The starting design is a nanobody (VHH) of 113 residues, modelled against a bacterial Rieske domain-containing protein. Nothing here has been assayed: the structures and all effects on binding are computed predictions.

Target sequence: MKWIKVADGEIPKTDGIRKIKIGGKHVCIIRHGDKLHATSVRCPHAGADLSGGWCEEERLICPYHRHAFSLETGRGDPGQGDYITVYPLEERAGEWFIGMKESWLGSLFKT

Starting nanobody sequence: DVQLVESGGGLVQPGGSLRLSCAASESTFIKPPTAWYRQGPGEQRELVAVIFEGDKTHYADSVKGRFTISRDNAKNMVYLLMSNLRPEDTAVYYCNRAGLDPWGQGTQVTVSS

In silico complex, binder last:
Amino acid sequence: MKWIKVADGEIPKTDGIRKIKIGGKHVCIIRHGDKLHATSVRCPHAGADLSGGWCEEERLICPYHRHAFSLETGRGDPGQGDYITVYPLEERAGEWFIGMKESWLGSLFKT
Amino acid sequence: DVQLVESGGGLVQPGGSLRLSCAASESTFIKPPTAWYRQGPGEQRELVAVIFEGDKTHYADSVKGRFTISRDNAKNMVYLLMSNLRPEDTAVYYCNRAGLDPWGQGTQVTVSS
Repeated sequence: MKWIKVADGEIPKTDGIRKIKIGGKHVCIIRHGDKLHATSVRCPHAGADLSGGWCEEERLICPYHRHAFSLETGRGDPGQGDYITVYPLEERAGEWFIGMKESWLGSLFKT
Repeated sequence: DVQLVESGGGLVQPGGSLRLSCAASESTFIKPPTAWYRQGPGEQRELVAVIFEGDKTHYADSVKGRFTISRDNAKNMVYLLMSNLRPEDTAVYYCNRAGLDPWGQGTQVTVSS
């Protein structure tokens, strides 16, 4: 697990979804309520960009066909049979870090 | 894939109204879902509104009650009616197939006194 600092300007200050490039890949950083989440960007149904969606009831909603994914686990709603990646986030001394397994990292960040 | 072309942007005073239009570059039917996004200076593109099959809609909280997305299948058009405009609505507005490539050039909306 490699921990990478998320720049302060890339953390949403209000509810919303921000797409960033970190660890050699694109990631959604999401504020929903008082909590931050990090997810993969591509909806597994039709490949829509999830950063163009919205959140409801602790789920990320794809804008294309409203496929929904748990912000906590990345699992699709019942009947979808799909999932997205949820990346761990940690606050360390007022700064935010995203945890990425080596299988999630781009080639420039691998050992 | 069909290129969507935005139009109807302009300069408007706070409290004013403007209607944006989204057309296909060819005679291809614009299939739902279709969405409007906007991008202000130095900001990322954000969802404004989306219209689905059966004319179900979703709006960003910042525009609820002020903006209306609609479509006219006979004219093969999607619209964004913007009312009670505010300076923070200033952005380039894009219509798009709900987060799929490609993206058009957009239409500029400027709200300034």

Residues are numbered sequentially along each chain, not by an antibody scheme. The nanobody meets the target's strands and loops with all three CDRs and part of its framework. Binder Leu47, Val50, Phe52 and His58 gather around target Trp54, with Phe52 also reaching target Pro63 and Arg66. Binder Lys56 lies near that arginine. Binder Pro33, Ala98 and Leu100 rest against target Tyr64, while binder Tyr37, Gln44 and Gly99 hydrogen-bond to the target backbone at Gly52, Lys19 and Asp49, respectively. Each variant is made from and compared with the parent, the best design up to that point.

## Variant 1

Arg97→Leu and Leu100→Ile, both in CDR3, are together expected to hurt binding, so the starting design remains the parent. Binder position 97 only grazes target Tyr64 with either side chain, and Ile100 lies against target Ala48 and Tyr64 as leucine does. The pair removes a positive charge and moves a side-chain branch, but the contacts do not explain the setback.

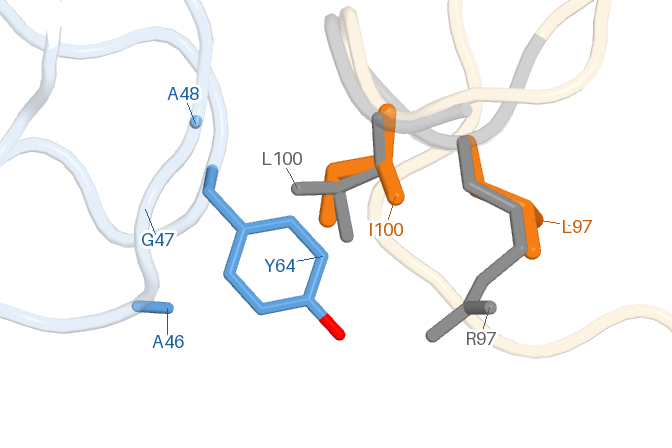
Arg97→Leu and Leu100→Ile, with old side chains in gray, new ones in orange and target Ala46, Gly47, Ala48 and Tyr64 in blue. Only one of the repeated predictions is pictured each time, with dashes for its possible hydrogen bonds; a bond that most other predictions lack is treated as absent in the text.

## Variant 2

Pairing Gly99→Thr with Leu100→Ile is expected to help, and both are carried forward. Binder Gly99 offers only a backbone hydrogen bond to target Asp49. Threonine still bonds to that backbone and adds a small side chain that packs against the residue. Ile100 again keeps the same partners, making threonine the likelier source of the gain, although it is not tested alone.

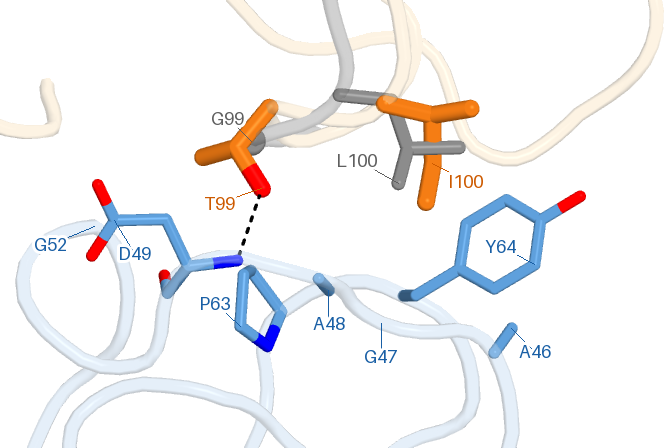
Gly99→Thr and Leu100→Ile beside target residues including Ala48, Asp49 and Tyr64.

## Variant 3

Phe52→Asn, in CDR2, is expected to hurt badly and is dropped. The parent's ring spans target Trp54, Pro63 and Arg66, whereas the small, polar asparagine merely brushes Pro63 and Tyr64. The nanobody shifts: its Tyr37 leaves target Gly52, its Gln44 bonds to the backbone of target Ile11 instead of Lys19, and its Pro33 gains contact with target Pro63. The ring appears to help seat the whole binder.

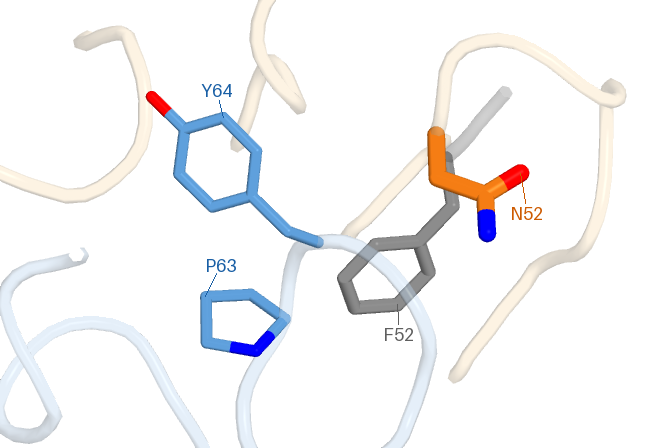
Phe52→Asn near target Pro63 and Tyr64, with the old binder laid onto the new pose.

## Variant 4

With Phe52→Ile and His58→Ile, the change is expected to hurt severely, and the parent stands. Both original rings lie against target Trp54, and with branched aliphatic side chains in their place the nanobody has no reliable predicted placement. Hydrophobicity alone may not satisfy this patch, though the pair cannot show which replacement matters more.

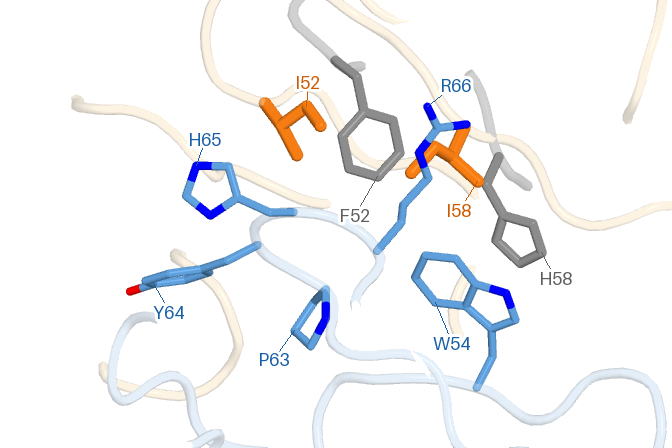
Phe52→Ile and His58→Ile with target residues including Trp54, Pro63 and Arg66.

## Variant 5

Ile30→Thr and Phe52→Tyr are expected to help, and this variant becomes the parent. Binder position 30, in CDR1, has no lasting target contact before or after. Tyr52 no longer packs against target Trp54, but it keeps Pro63 and Arg66 and adds a hydrogen bond to the Pro63 backbone. Adding a hydroxyl while preserving the ring plausibly explains the gain, though Thr30 may contribute.

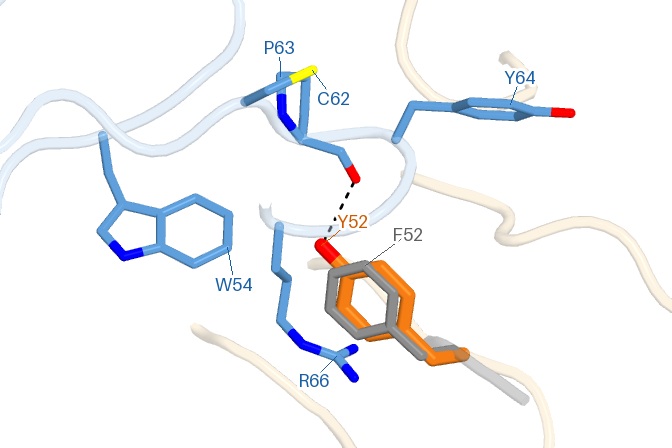
Phe52→Tyr among target Trp54, Cys62, Pro63, Tyr64 and Arg66.

## Variant 6

The combination of Tyr52→Asn and Arg97→Leu is expected to hurt greatly and is not kept. It removes the ring that engages target Pro63 and Arg66, along with an arginine that only skims target Tyr64. No dependable complex is predicted. Variant 3 suggests that asparagine at binder position 52 could account for much of the damage.

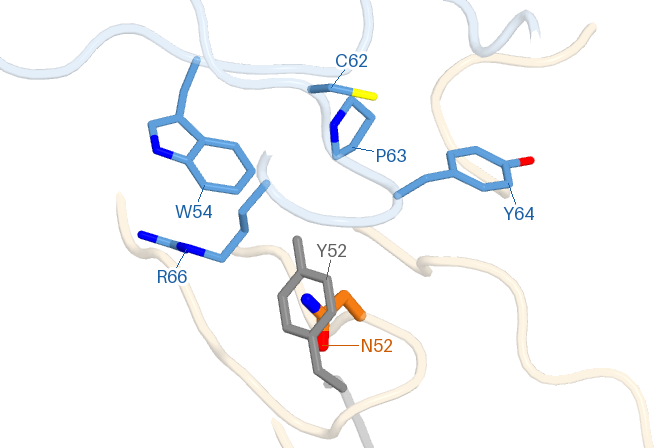
Tyr52→Asn with target residues including Trp54, Pro63 and Arg66.

## Variant 7

Pro32→Asp, alone in CDR1, is expected to help and joins the parent. The proline has no consistent target contact, while aspartate both hydrogen-bonds to target Tyr64 and packs against it. A carboxylate is a good acceptor for a tyrosine hydroxyl, which offers a likely reason for the benefit.

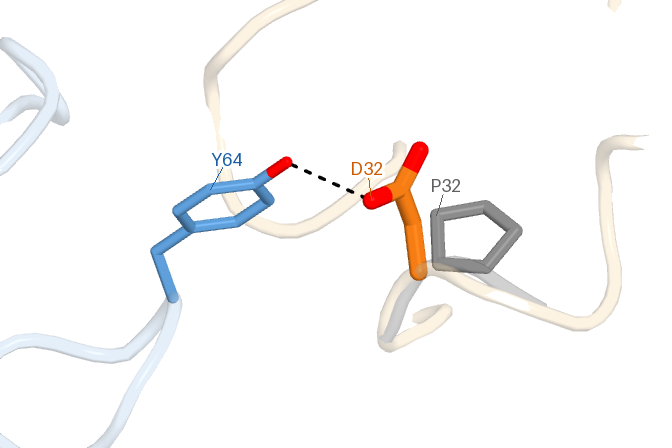
Pro32→Asp beside target Tyr64.

## Variant 8

On its own, Tyr52→Ile is expected to hurt substantially, so tyrosine stays. Isoleucine touches target Trp54 and Arg66 but gives up both the packing and the hydrogen bond at Pro63. The nanobody moves, bringing its Pro33 against target Pro63 and its Gln44 to target Ile11 and Pro12. Binder Tyr37 loses target Gly52, and binder Asp32 stops packing against target Tyr64. As in variant 3, removing the ring seems to disturb contacts well beyond its own.

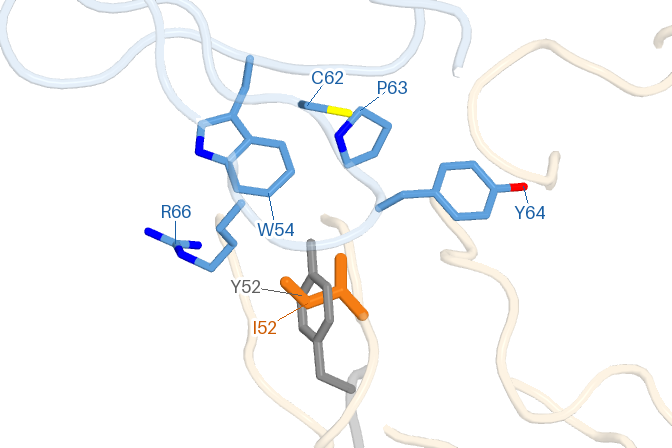
Tyr52→Ile among target Trp54, Cys62, Pro63, Tyr64 and Arg66.

## Variant 9

Lys31→Ser with Lys56→Met is expected to make little difference, and the parent is retained. Neither residue at binder position 31 holds a target contact. The parent's Lys56 lies against target Arg66, placing two positive charges together, and methionine keeps the contact without the charge. That relief looks favorable, and the contacts do not explain why the pair brings no net gain.

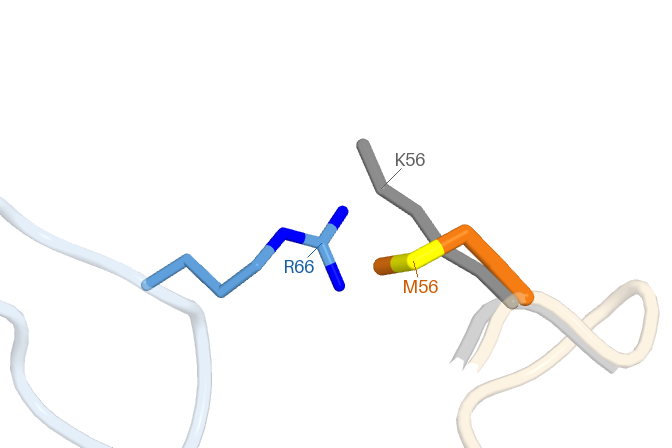
Lys56→Met beside target Arg66.

## Variant 10

Introducing Pro33→Tyr and Tyr52→Trp is expected to hurt severely, and neither is adopted. In the parent, compact Pro33 sits against target Tyr64, and Tyr52 bonds to the backbone of target Pro63. The variant cannot be placed with confidence. Both side chains grow and the hydroxyl at position 52 disappears, so crowding and a lost hydrogen bond are possible causes.

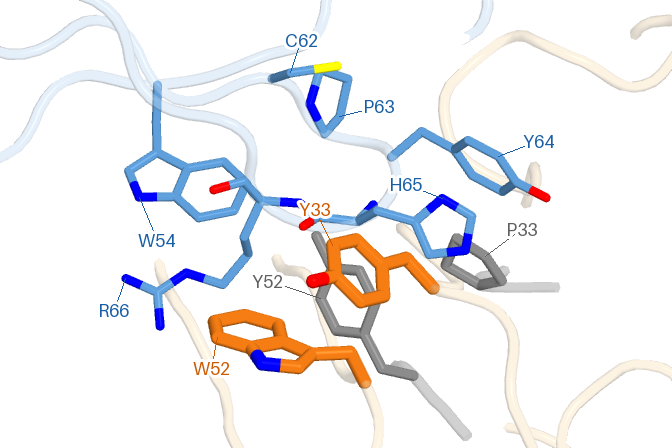
Pro33→Tyr and Tyr52→Trp with target residues including Trp54, Pro63, Tyr64 and Arg66.

## Variant 11

Asp32→Arg and Thr99→Arg are expected to hurt greatly, leaving the parent unchanged. Two short residues that hydrogen-bond to target Tyr64 and Asp49 give way to long, positive ones, and no trustworthy arrangement emerges. Although Asp49 is acidic, the parent bonds to its backbone, and arginine may be too long for that close approach. The two effects cannot be separated.

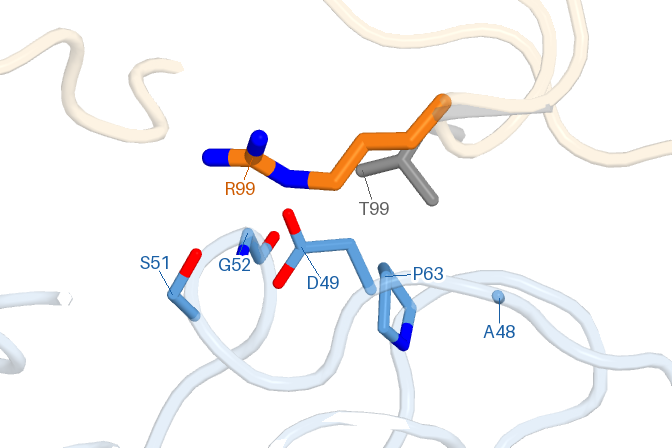
Thr99→Arg near target Ala48, Asp49, Ser51, Gly52 and Pro63, with the variant laid onto the parent's pose.

## Variant 12

In CDR2, Val50→Leu together with Tyr52→Leu is expected to hurt badly and is set aside. The first lengthens a side chain touching target Trp54, and the second removes the ring and hydroxyl that engage target Pro63. The resulting binding geometry is uncertain. This fits the other losses at binder position 52 and says little about Leu50 itself.

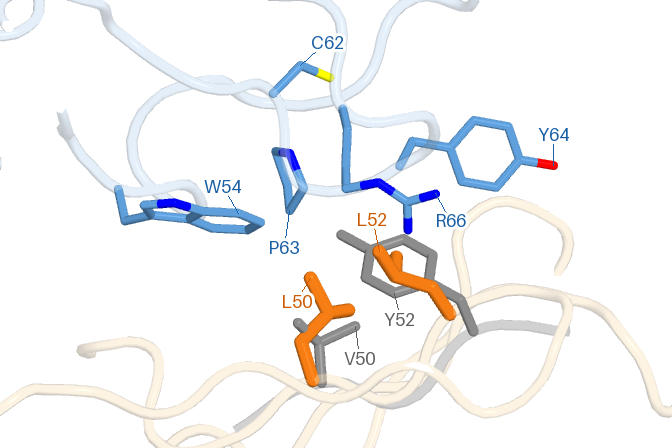
Val50→Leu and Tyr52→Leu laid onto the parent's pose, with target residues including Trp54, Pro63 and Arg66.

## Variant 13

The single replacement Pro33→Ser is expected to hurt substantially, so proline is kept. Serine still touches target Tyr64 and adds hydrogen bonds to the backbone of Pro63 and Tyr64, while binder Lys56 no longer holds its charge close to target Arg66. However, binder Tyr52 loses both its bond and its packing with Pro63. Proline's rigidity may support an arrangement worth more than the new hydrogen bonds.

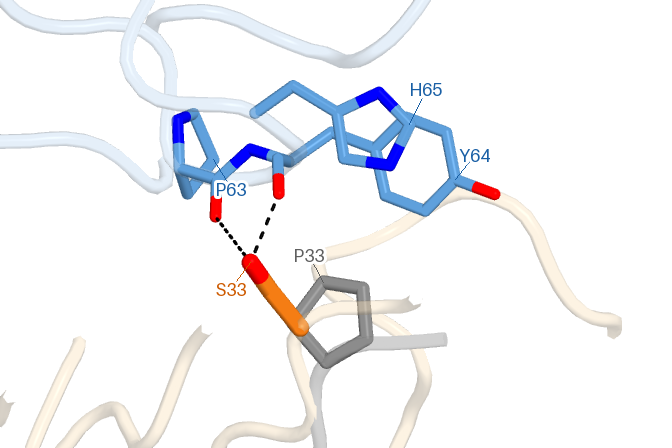
Pro33→Ser beside target Pro63, Tyr64 and His65.

## Variant 14

His58→Ile is expected to hurt severely and is discarded. Isoleucine still touches target Trp54, but binder Val50 loses its contact with that tryptophan. So small a change in contacts does not readily explain so large an effect. Histidine's flat, polar ring may suit the indole and its surroundings better than a branched hydrocarbon does.

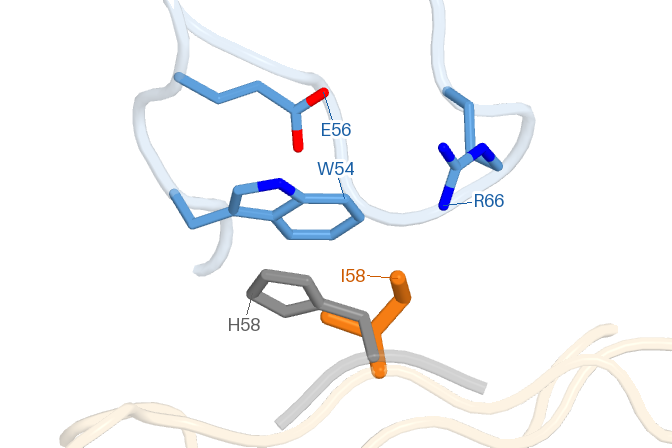
His58→Ile with target Trp54, Glu56 and Arg66.

## Variant 15

Combined, Lys56→Met and Asp101→Gly are expected to help, and both enter the parent. Methionine again lies against target Arg66 without repelling it, while binder position 101 has no persistent target contact in either form. Since Met56 brings no net gain in variant 9, its partner replacement probably matters, perhaps through CDR3 flexibility or overall charge. Binder Val50 loses target Trp54 here too, so that loss alone is unlikely to explain variant 14.

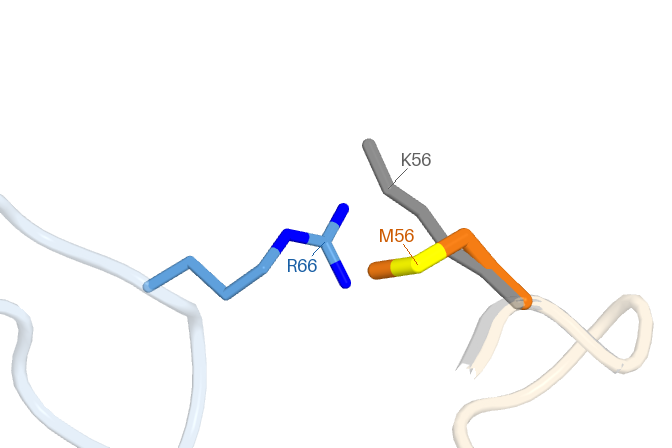
Lys56→Met next to target Arg66.

## Variant 16

Tyr52→Trp plus His58→Met is expected to hurt greatly, and the parent stands. A bulkier ring replaces the tyrosine bonded to target Pro63, and a flexible chain replaces the histidine on target Trp54. The prediction settles on no reliable placement. Either replacement could spoil the fit, and neither is tested alone.

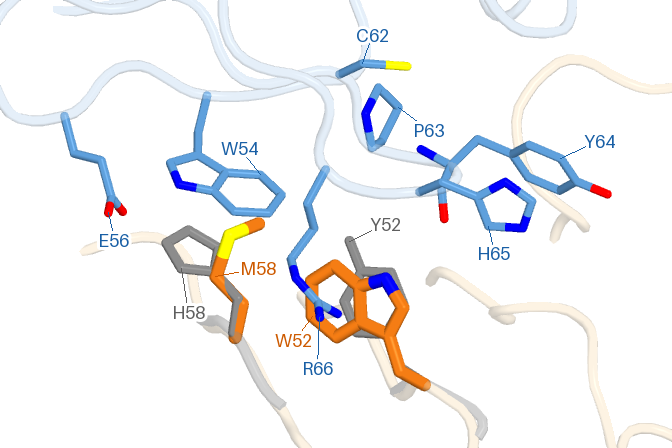
Tyr52→Trp and His58→Met laid onto the parent's pose, with target residues including Trp54, Pro63 and Arg66.

## Variant 17

Met56→Gln and Thr99→Met are expected to hurt and are not carried forward. Glutamine trades packing against target Arg66 for a hydrogen bond to it. Binder Met99 reaches across target Asp49, Gly52 and Pro63 but loses the bond to the Asp49 backbone. The new contacts apparently do not repay the lost ones, though either exchange could be responsible.

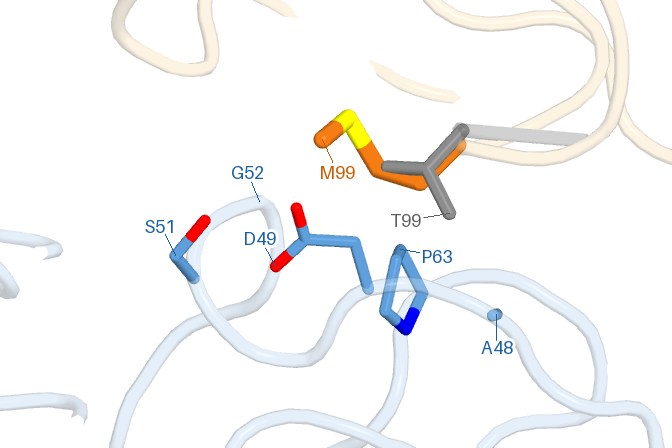
Thr99→Met among target Ala48, Asp49, Ser51, Gly52 and Pro63.

## The final design

Variant 15 is the best design overall: DVQLVESGGGLVQPGGSLRLSCAASESTFTKDPTAWYRQGPGEQRELVAVIYEGDMTHYADSVKGRFTISRDNAKNMVYLLMSNLRPEDTAVYYCNRATIGPWGQGTQVTVSS

It carries Ile30→Thr, Pro32→Asp, Phe52→Tyr, Lys56→Met, Gly99→Thr, Leu100→Ile and Asp101→Gly. It is predicted to bind far better than the starting design, and its interface is modelled with confidence.

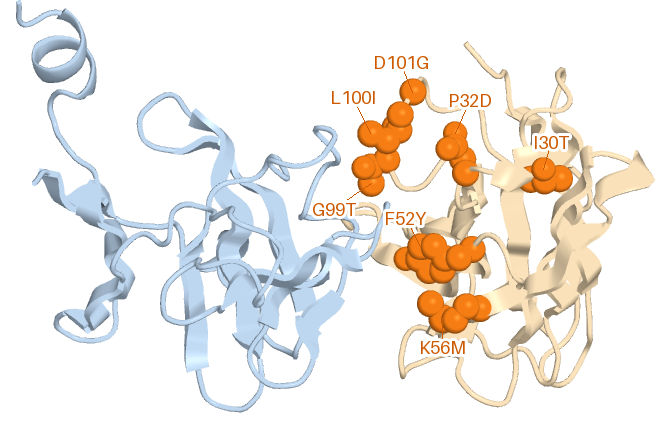
The whole final complex, with the target in pale blue, the binder in pale orange and side chains that differ from the start as orange spheres.

## What this target wants from a binder

The predictions favor a binder that covers target Trp54, Pro63, Tyr64 and Arg66 while hydrogen-bonding to the nearby backbone. At binder position 52 they prefer a six-membered aromatic ring, especially tyrosine, which can bond to target Pro63. Single replacements support histidine at 58 against target Trp54, and aspartate at 32 and proline at 33 against target Tyr64.

Paired replacements give less direct support to uncharged methionine at 56 beside target Arg66 and to small, polar threonine at 99 beside target Asp49. Binder Ala98 and Ile100 supply aliphatic contacts to target Tyr64. Framework Tyr37, Gln44 and Leu47 complete the binder's interface, but no alternatives to them are tested.

The predictions argue against asparagine or aliphatic side chains at binder position 52, serine at 33 and isoleucine at 58. With less certainty, they also disfavor larger rings at 33 and 52, arginine at 32 and long side chains at 99. Overall, they favor new hydrogen bonds that leave the binder seated as before, with its ring at position 52 still against target Pro63.